Nanobody design against the S4 RNA-binding domain of uS4 from Aromatoleum aromaticum

A lysine on a helix of the target gives this site its character: it offers a positive charge at the end of a long, flexible chain, with a leucine and an alanine close by for apolar contact. The target is the S4 RNA-binding domain of the small ribosomal subunit protein uS4, and the binder is a nanobody. Every structure and every binding effect described here was computed, and none has been measured in a laboratory.

Target sequence: GRLDSVVYRMGFGGSRAESRQLVRHNGILVNGKRVNIPSYVVRPGDVVELTEGSRGQLRVKAALEA

Starting nanobody sequence: QVQLQESGGGLVQAGGSLRLTCALSERIDRLLELGWFRQPPGKEREFVASLNVRSGSTHYTDSVKGRFTISRDNAENTLYLQMNSLKTEDTAVYYCAANIRSSTNPNRSTIYWGQGTQVTVSS

Predicted structure:
């Protein structure tokens, strides 16, 4: 599915809009590399994770606590 | 332990303005990041705006850009949210939040939350 939807389902963003912004603003790594395209197609086996910088942001920390 | 207290909420007509205030028990220059969140009726709490203390950088959710401004007054230990051109969709309980570095582990931080203030925008 779409990277922004995956990011939302993983709980990295508190809403679909927040998740899309997180992707657009280079907060997400796919297989260790930054991908800022919300419509990027995530394949089985892909590793999607937060960048170190985005993990510390208030909006991300709040989403993970929810 | 840090305490946060919001004020300034109330009832306002669409198109109007309000300024929310958040009083903090800790000096702002010792904090990492400050922010505002809101919880609309029947919905989950959502991000509104944030301010990085060191850099001064701000971020806003798309629906409030150009209408809301986050700011701070270090001398008064106060965070603000200026809300202009209010819409009925802005009706929510607004919370201030602070991200604070752990005093015992500098690689960790904790979010402290206020109790919330109600903003109601009537048409």
């Amino acid at each position: 599915g779409r990277l922004d939807s995956v990011v939302y389902r993983m709980g990295f963003g508190g809403s679909r809009a927040e998740s899309r912004q997180l992707v657009r603003h280079n907060g997400i790594l796919v297989n260790g590399k930054r991908v800022n395209i919300p419509s990027y197609v995530v394949r089985p086996g892909d590793v999607v994770e937060l960048t170190e910088g985005s993990r510390g942001q208030l909006r991300v920390k709040a989403a993970l606590e929810a | 332990q840090v305490q946060l207290q919001e004020s300034g909420g109330g009832l306002v007509q669409a198109g109007g303005s309000l300024r929310l205030t958040c009083a903090l028990s800790e000096r702002i220059d010792r904090l990492l990041e400050l922010g505002w969140f809101r919880q609309p009726p029947g919905k989950e709490r959502e991000f509104v705006a944030s301010l990085n203390v060191r850099s001064g950088s701000t971020h806003y959710t798309d629906s409030v850009k150009g209408r809301f401004t986050i700011s701070r007054d270090n001398a008064e230990n106060t965070l603000y949210l200026q809300m202009n051109s209010l819409k009925t969709e802005d009706t929510a309980v607004y919370y201030c939040a602070a991200n604070i570095r752990s005093s015992t582990n500098p690689n960790r931080s904790t979010i402290y939350w206020g109790q919330g203030t109600q903003v109601t925008v009537s048409s």

Numbering simply counts along each chain, so nanobody positions do not follow an antibody scheme. The lysine is the target's K61. In the starting model it meets three residues of the nanobody's CDR3: N99 and I111 rest against it, and S109 hydrogen-bonds to it through both backbone and side chain. N99 also hydrogen-bonds to the backbone of the target's G56. I111 reaches the target's L58 and A62 as well. From CDR1, the binder's E33 hydrogen-bonds to the backbone of L58 and lies against that residue. Framework residues complete the contact: F37 on L58 and A62, F47 on R59, W113 on A62, and D62 in a hydrogen bond with Q21. This design is the first current lead.

The first step is N to K at position 99, in CDR3, where N touches the target's K61 and hydrogen-bonds to the backbone of G56. Checked in silico, the mutation looks like a binder downgrade. The model finds no placement for the new side chain that it trusts, so its contacts cannot be read. A likely reason is charge: a second lysine beside K61 puts two positive groups together. The current lead is unchanged.

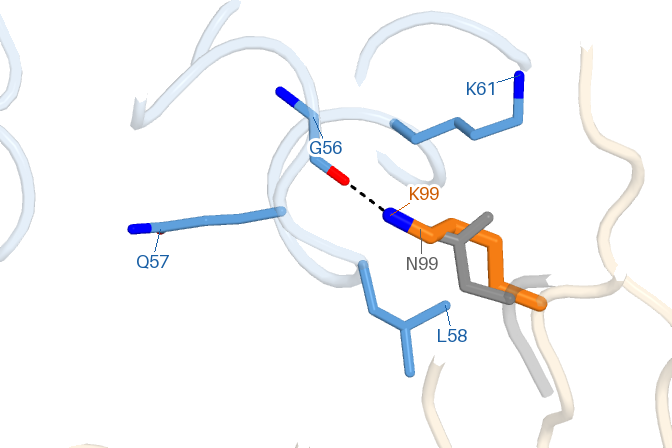
N to K at position 99, with the old side chain in gray, the new one in orange and the target's G56, Q57, L58 and K61 in blue. Only one of the repeated predictions is pictured each time, with dashes for its possible hydrogen bonds; the text goes by what most predictions agree on, which may be fewer bonds.

The next step is A to I at position 97, also in CDR3, where the small A only grazes the target's L58. The predicted binding outcome, with the current lead as the point of comparison, is a loss. No reliable position emerges for the I. It is apolar, as L58 is, so polarity is an unlikely culprit; the added bulk may be what this spot cannot take. The starting design remains the current lead.

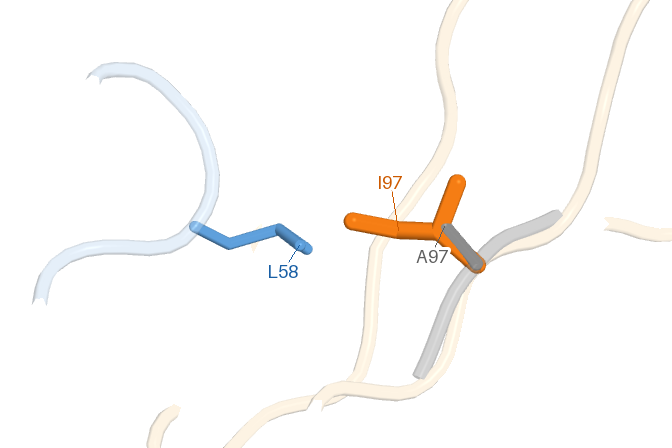
A to I at position 97, laid onto the earlier design's pose, beside the target's L58.

Two mutations come together in this step: G to R at position 35 in CDR1, and I to L at position 111 in CDR3. G35 makes only a slight contact with the target's L58, while I111 covers L58, K61 and A62. The double variant looks, by prediction, like a worse binder than the current lead. Neither new side chain is placed with confidence. The R is the more drastic change, bringing size and charge to a spot that held no side chain, but the pair was tested as a unit and the blame cannot be divided. The current lead stays as it was.

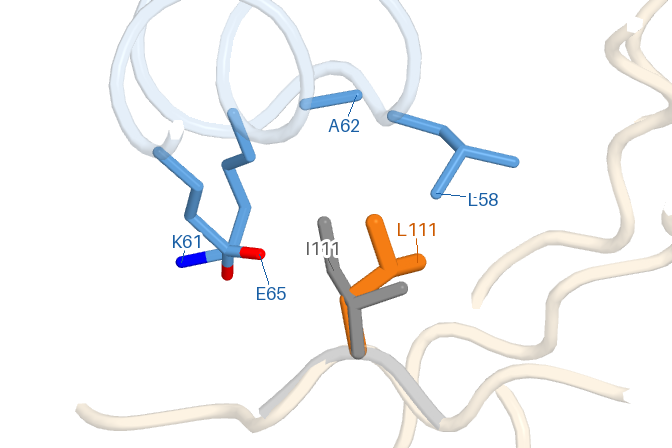
I to L at position 111, laid onto the earlier design's pose, near the target's L58, K61, A62 and E65.

The mutations here are N to D at position 99 and I to L at position 111, both in CDR3. N99 touches the target's K61 and hydrogen-bonds to the backbone of G56; I111 covers L58, K61 and A62. Checked in silico, the pair looks like a binder upgrade. D99 now forms a salt bridge with K61, and L111 lies against K61, A62 and E65. The hydrogen bond to G56 is gone, as is the one from the S109 backbone to K61, though the S109 side chain keeps its own. The opposite charges of D and K probably help, but the model does not separate that from the effect of the L. The current lead now carries D99 and L111.

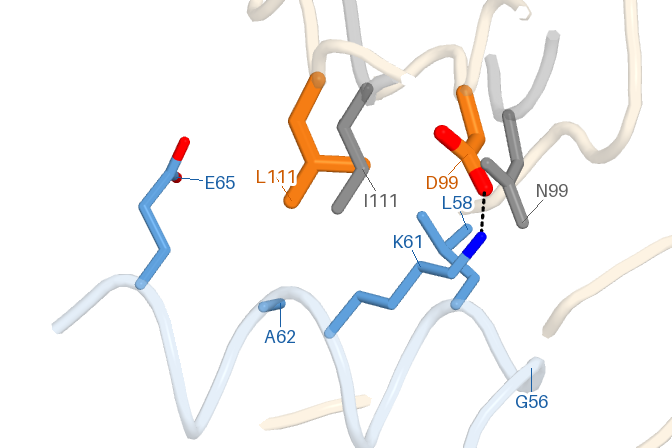
N to D at position 99 and I to L at position 111, with the target's G56, L58, K61, A62 and E65.

This step pairs L to E at position 34 in CDR1 with S to D at position 50 in CDR2. Both old residues only brush the target's L58. The predicted binding outcome, measured against the current lead, is a loss. E34 still does no more than brush L58, while D50 now rests against it. More contact therefore does not mean a better prediction here, perhaps because an acid gains little from an apolar leucine. The current lead keeps L34 and S50.

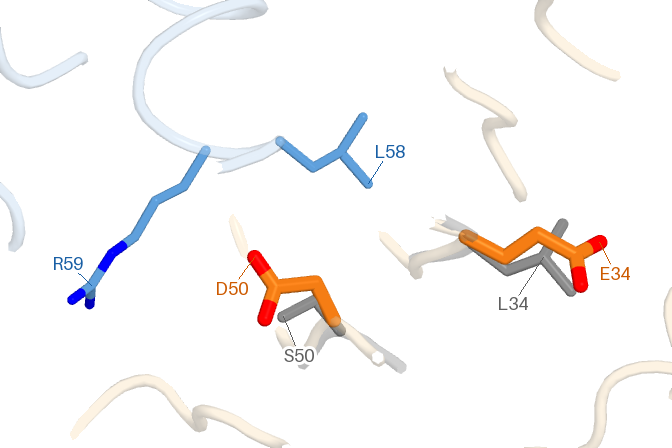
L to E at position 34 and S to D at position 50, near the target's L58 and R59.

Here E becomes Y at position 33 in CDR1 and D becomes E at position 99 in CDR3. E33 hydrogen-bonds to the backbone of the target's L58 and lies against it; D99 holds the salt bridge with K61. The variant looks, by prediction, like a far worse binder than the current lead. Neither new residue has a pose worth reading. The Y replaces a charged side chain with a bulky aromatic one, which may cost the contact at L58, but the change at position 99 came with it. Both original residues are retained.

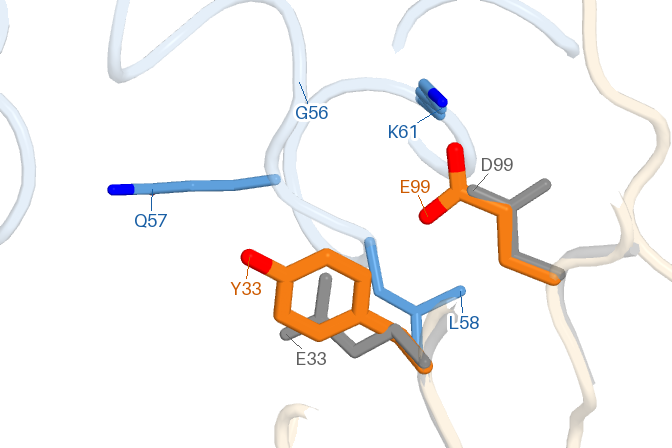
E to Y at position 33 and D to E at position 99, laid onto the earlier design's pose, near the target's G56, Q57, L58 and K61.

Two CDR3 residues become W in this step: S at position 109 and L at position 111. S109 hydrogen-bonds to the target's K61, and L111 covers K61, A62 and E65. Checked in silico, the double mutation looks like a large binder downgrade. The model cannot place either W with confidence. Two large aromatic rings are probably more than this close contact can hold, although the share of each is unknown. The current lead is kept.

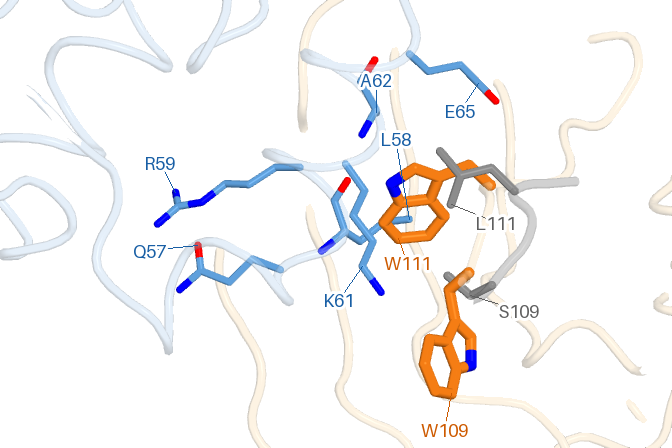
S to W at position 109 and L to W at position 111, laid onto the earlier design's pose, near the target's Q57, L58, R59, K61, A62 and E65.

The mutations are E to Y at position 33 and T to Y at position 110. E33 makes its hydrogen bond to the backbone of the target's L58 and lies against that residue, whereas T110, in CDR3, has no lasting contact with the target. The predicted binding outcome against the current lead is a large loss. Neither Y settles in a dependable position. As before, the loss of a charged side chain at position 33 is a plausible cause, but a bulky ring at position 110 could contribute too. The current lead does not change.

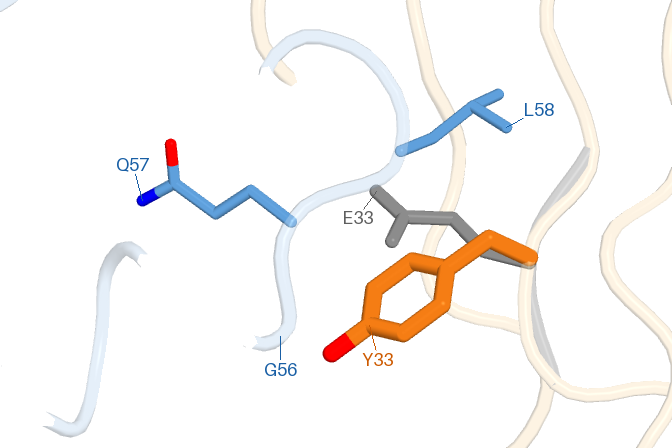
E to Y at position 33, laid onto the earlier design's pose, near the target's G56, Q57 and L58.

This step is L to K at position 111, where L covers the target's K61, A62 and E65. The variant looks, by prediction, like a far worse binder than the current lead. No trustworthy contacts can be assigned to the K. The target's E65 might have welcomed a positive charge, but K61 would repel it and A62 offers it nothing polar, which is the likelier side of the balance. L111 stays.

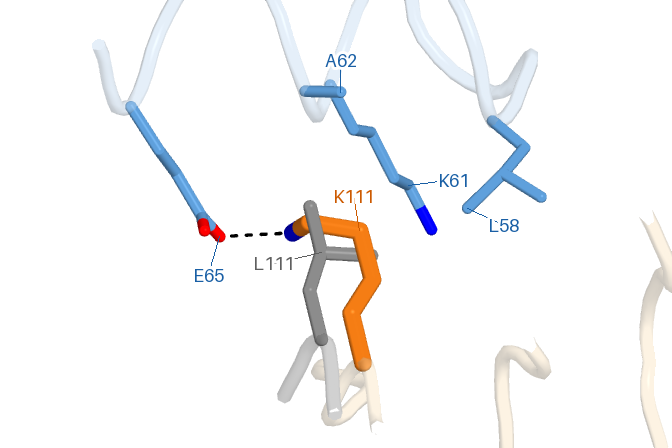
L to K at position 111, near the target's L58, K61, A62 and E65.

Next comes L to D at position 32 in CDR1, where L lightly touches the target's K61. Checked in silico, the mutation looks like a binder downgrade. D32 makes no lasting contact with the target. An acid near a lysine might be expected to help, so the contacts do not fully explain this result beyond the loss of a light touch. The current lead keeps L32.

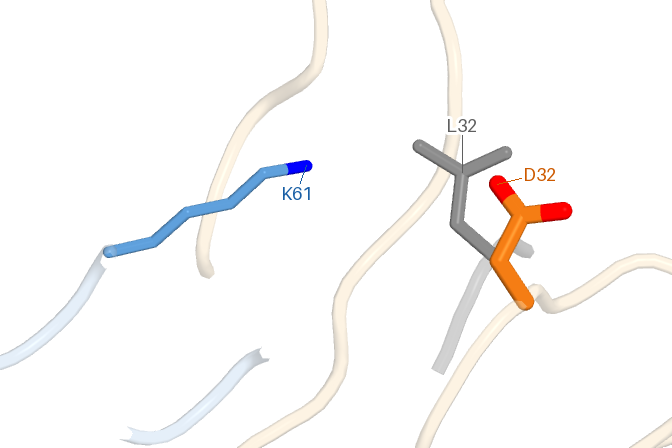
L to D at position 32, near the target's K61.

Position 35 in CDR1 changes from G to W in this step. The G makes only a slight contact with the target's L58. The predicted binding outcome, with the current lead as the comparison, is a large loss. The model offers no firm position for the W. Size is the natural suspect, since the largest side chain replaces none at all. G35 is retained.

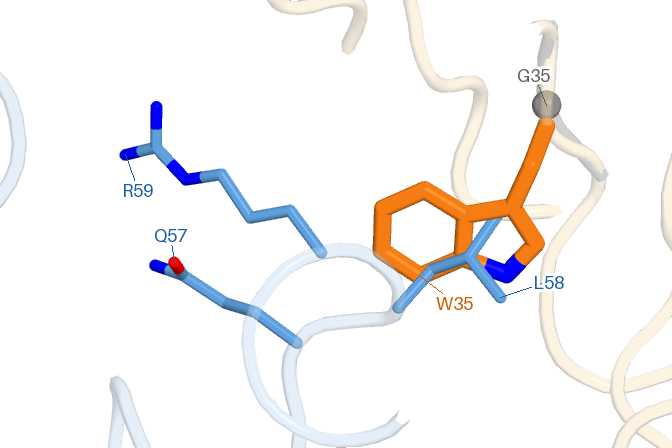
G to W at position 35, laid onto the earlier design's pose, near the target's Q57, L58 and R59.

This step combines L to N at position 32 with D to E at position 99. L32 lightly touches the target's K61, and D99 forms a salt bridge with it. The variant looks, by prediction, like a worse binder than the current lead. E99 keeps the salt bridge and also lies against K61, while N32 has no steady contact. Elsewhere, the binder's E33 loses its hydrogen bond to the backbone of L58, its R101 comes close to the like-charged K61, and its D62 gains contact with Q21. The lost bond and the nearby positive charge may outweigh what is kept, though neither can be traced to one mutation. The current lead stands.

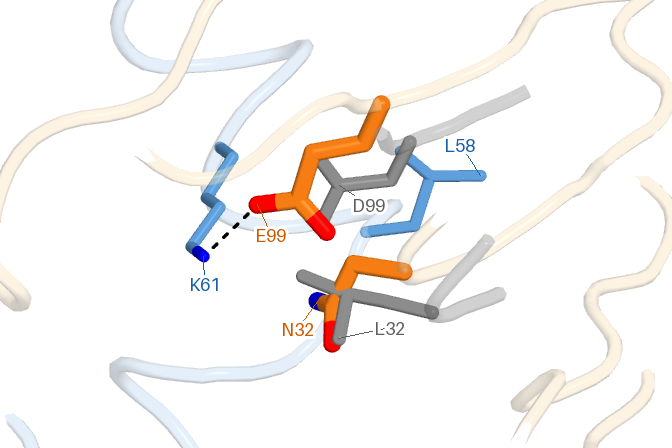
L to N at position 32 and D to E at position 99, near the target's L58 and K61.

The mutations here are E to L at position 33 and D to M at position 99. E33 hydrogen-bonds to the backbone of the target's L58 and lies against it, and D99 pairs with K61. Checked in silico, the double change looks like a large binder downgrade. Neither new residue is confidently placed. Both acids give way to apolar side chains that cannot form a salt bridge or a side-chain hydrogen bond, which is a plausible reason, without showing which loss matters more. The current lead keeps both acids.

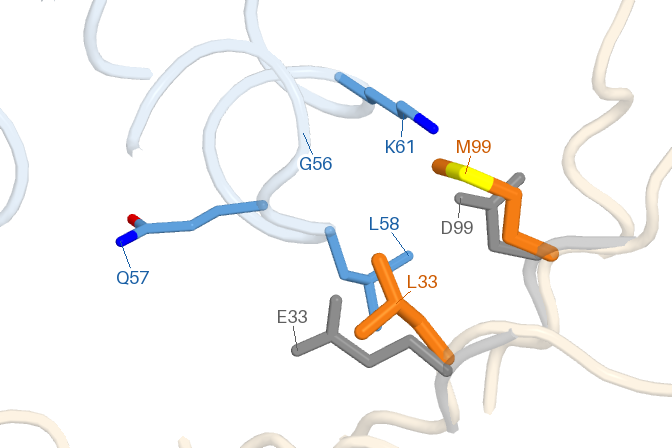
E to L at position 33 and D to M at position 99, laid onto the earlier design's pose, near the target's G56, Q57, L58 and K61.

In this step L becomes S at position 111, the CDR3 residue that covers the target's K61, A62 and E65. The predicted binding outcome against the current lead is a large loss. The S has no pose the model stands behind. A small polar side chain offers much less apolar surface than L, and that probably accounts for the drop. L111 remains.

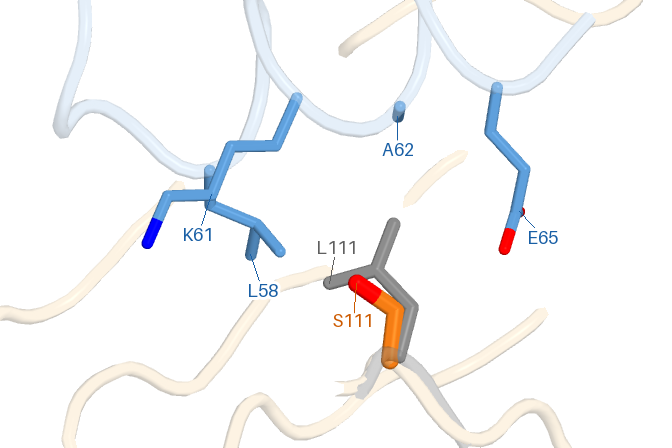
L to S at position 111, laid onto the earlier design's pose, near the target's L58, K61, A62 and E65.

Two CDR1 mutations are made together: L to F at position 32 and G to R at position 35. L32 lightly touches the target's K61, and G35 does the same with L58. The variant looks, by prediction, like a far worse binder than the current lead. Neither replacement is placed reliably. Both are larger than what they replace, so crowding is a fair guess, but the two effects cannot be separated. The current lead is unchanged.

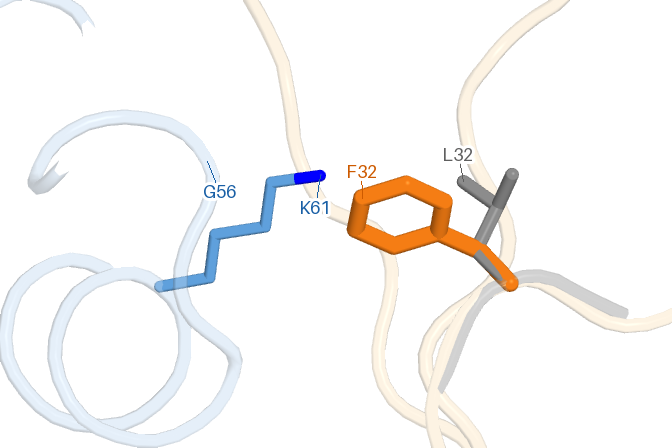
L to F at position 32, laid onto the earlier design's pose, near the target's G56 and K61.

This step joins L to I at position 34 in CDR1 with H to S at position 59 in CDR2. L34 brushes the target's L58, and H59 has no steady contact with the target. Checked in silico, the pair looks like a binder upgrade. I34 still only brushes L58, S59 now grazes R59, and the binder's D99 lies against K61 as well as pairing with it. These are small shifts that do not clearly explain the gain, and neither mutation can claim it alone. The current lead now adds I34 and S59.

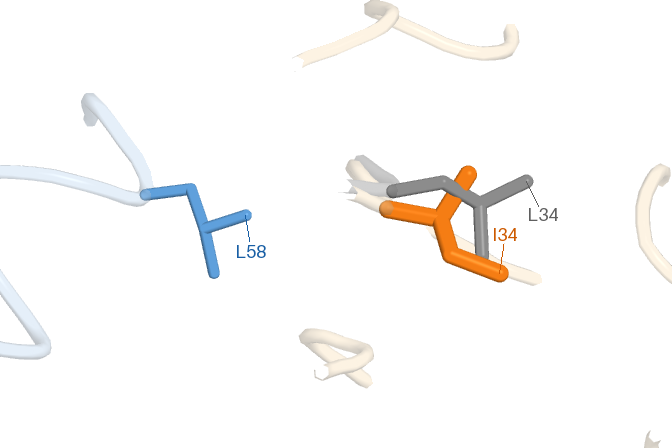
L to I at position 34, beside the target's L58.

Position 59 in CDR2 changes from S to I, where the S only grazes the target's R59. The predicted binding outcome, with the current lead as the point of comparison, is a gain. I59 lies firmly against R59, while the binder's F37 gives up its own contact there. The larger apolar side chain can probably cover the carbon chain of the arginine in a way the small S cannot. The current lead now carries I59.

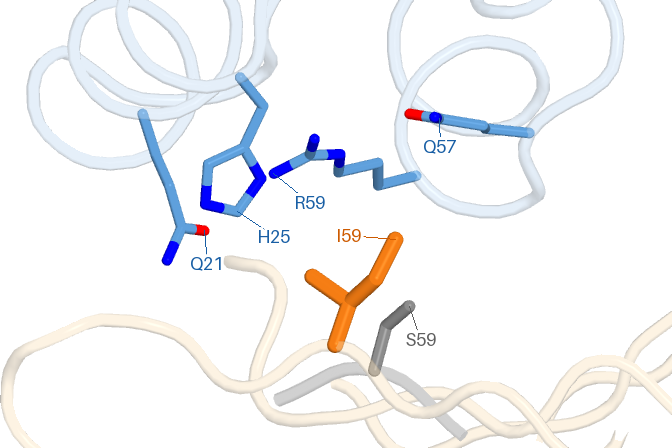
S to I at position 59, near the target's Q21, H25, Q57 and R59.

This step is L to I at position 111, where L covers the target's K61, A62 and E65. The variant looks, by prediction, like neither a better nor a worse binder than the current lead. I111 keeps all three contacts and adds L58. The two side chains are equally apolar and alike in size, which fits a wash. With nothing gained, the current lead keeps L111.

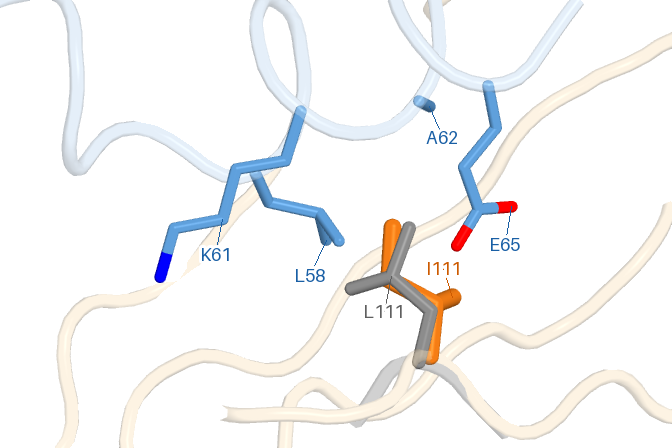
L to I at position 111, near the target's L58, K61, A62 and E65.

The best design overall is therefore the one carrying I34, I59, D99 and L111. It is predicted to be a far better binder than the starting nanobody, and its modelled interface is confident.

Final nanobody sequence: QVQLQESGGGLVQAGGSLRLTCALSERIDRLLEIGWFRQPPGKEREFVASLNVRSGSTIYTDSVKGRFTISRDNAENTLYLQMNSLKTEDTAVYYCAADIRSSTNPNRSTLYWGQGTQVTVSS

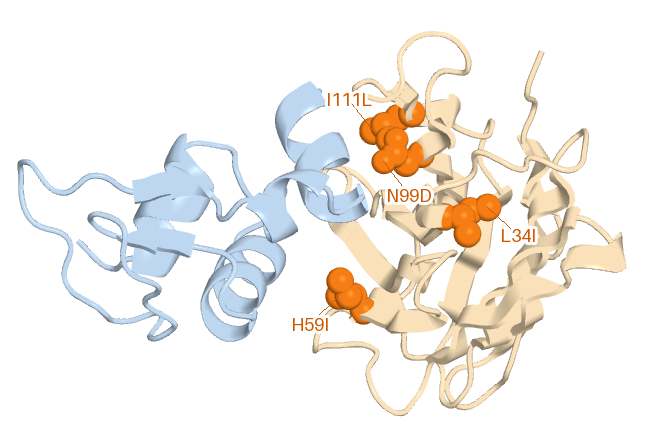
The whole final complex, with the target in pale blue, the nanobody in pale orange and the side chains that differ from the start as orange spheres.

What the predictions favor at this site begins with the target's K61. They favor an acid at binder position 99: D forms a salt bridge there, and K was worse on its own. E also reaches K61, but it was tried only alongside other mutations, so its own merit is open. S109 adds a hydrogen bond to K61 and is best kept, though its only replacement, W, was tested together with another W.

Position 111 needs a mid-sized apolar side chain over K61, A62 and E65. L and I look equivalent in the final design, while K and S were each far worse alone. That equivalence hints that D99 did more than L111 in the step that introduced them both, but it does not prove it. At position 59, I against the target's R59 is favored over S.

In CDR1, E33 should stay for its bond to the backbone of L58; Y and L both coincided with large losses, always with a second mutation present. Position 35 should stay G, since W alone was far worse and R fared badly in both its pairings. L32 is best left alone: D was worse by itself, and N and F did no better in company. Position 34 accepts I, while E was tried only in a losing pair. In CDR3, A97 should stay small.

The framework contacts of F37, F47, D62 and W113 were never varied, so keeping them is the cautious choice, not a tested one. Above all, the predictions advise against positive charge facing K61 and against bulk where the binder has G35 or A97.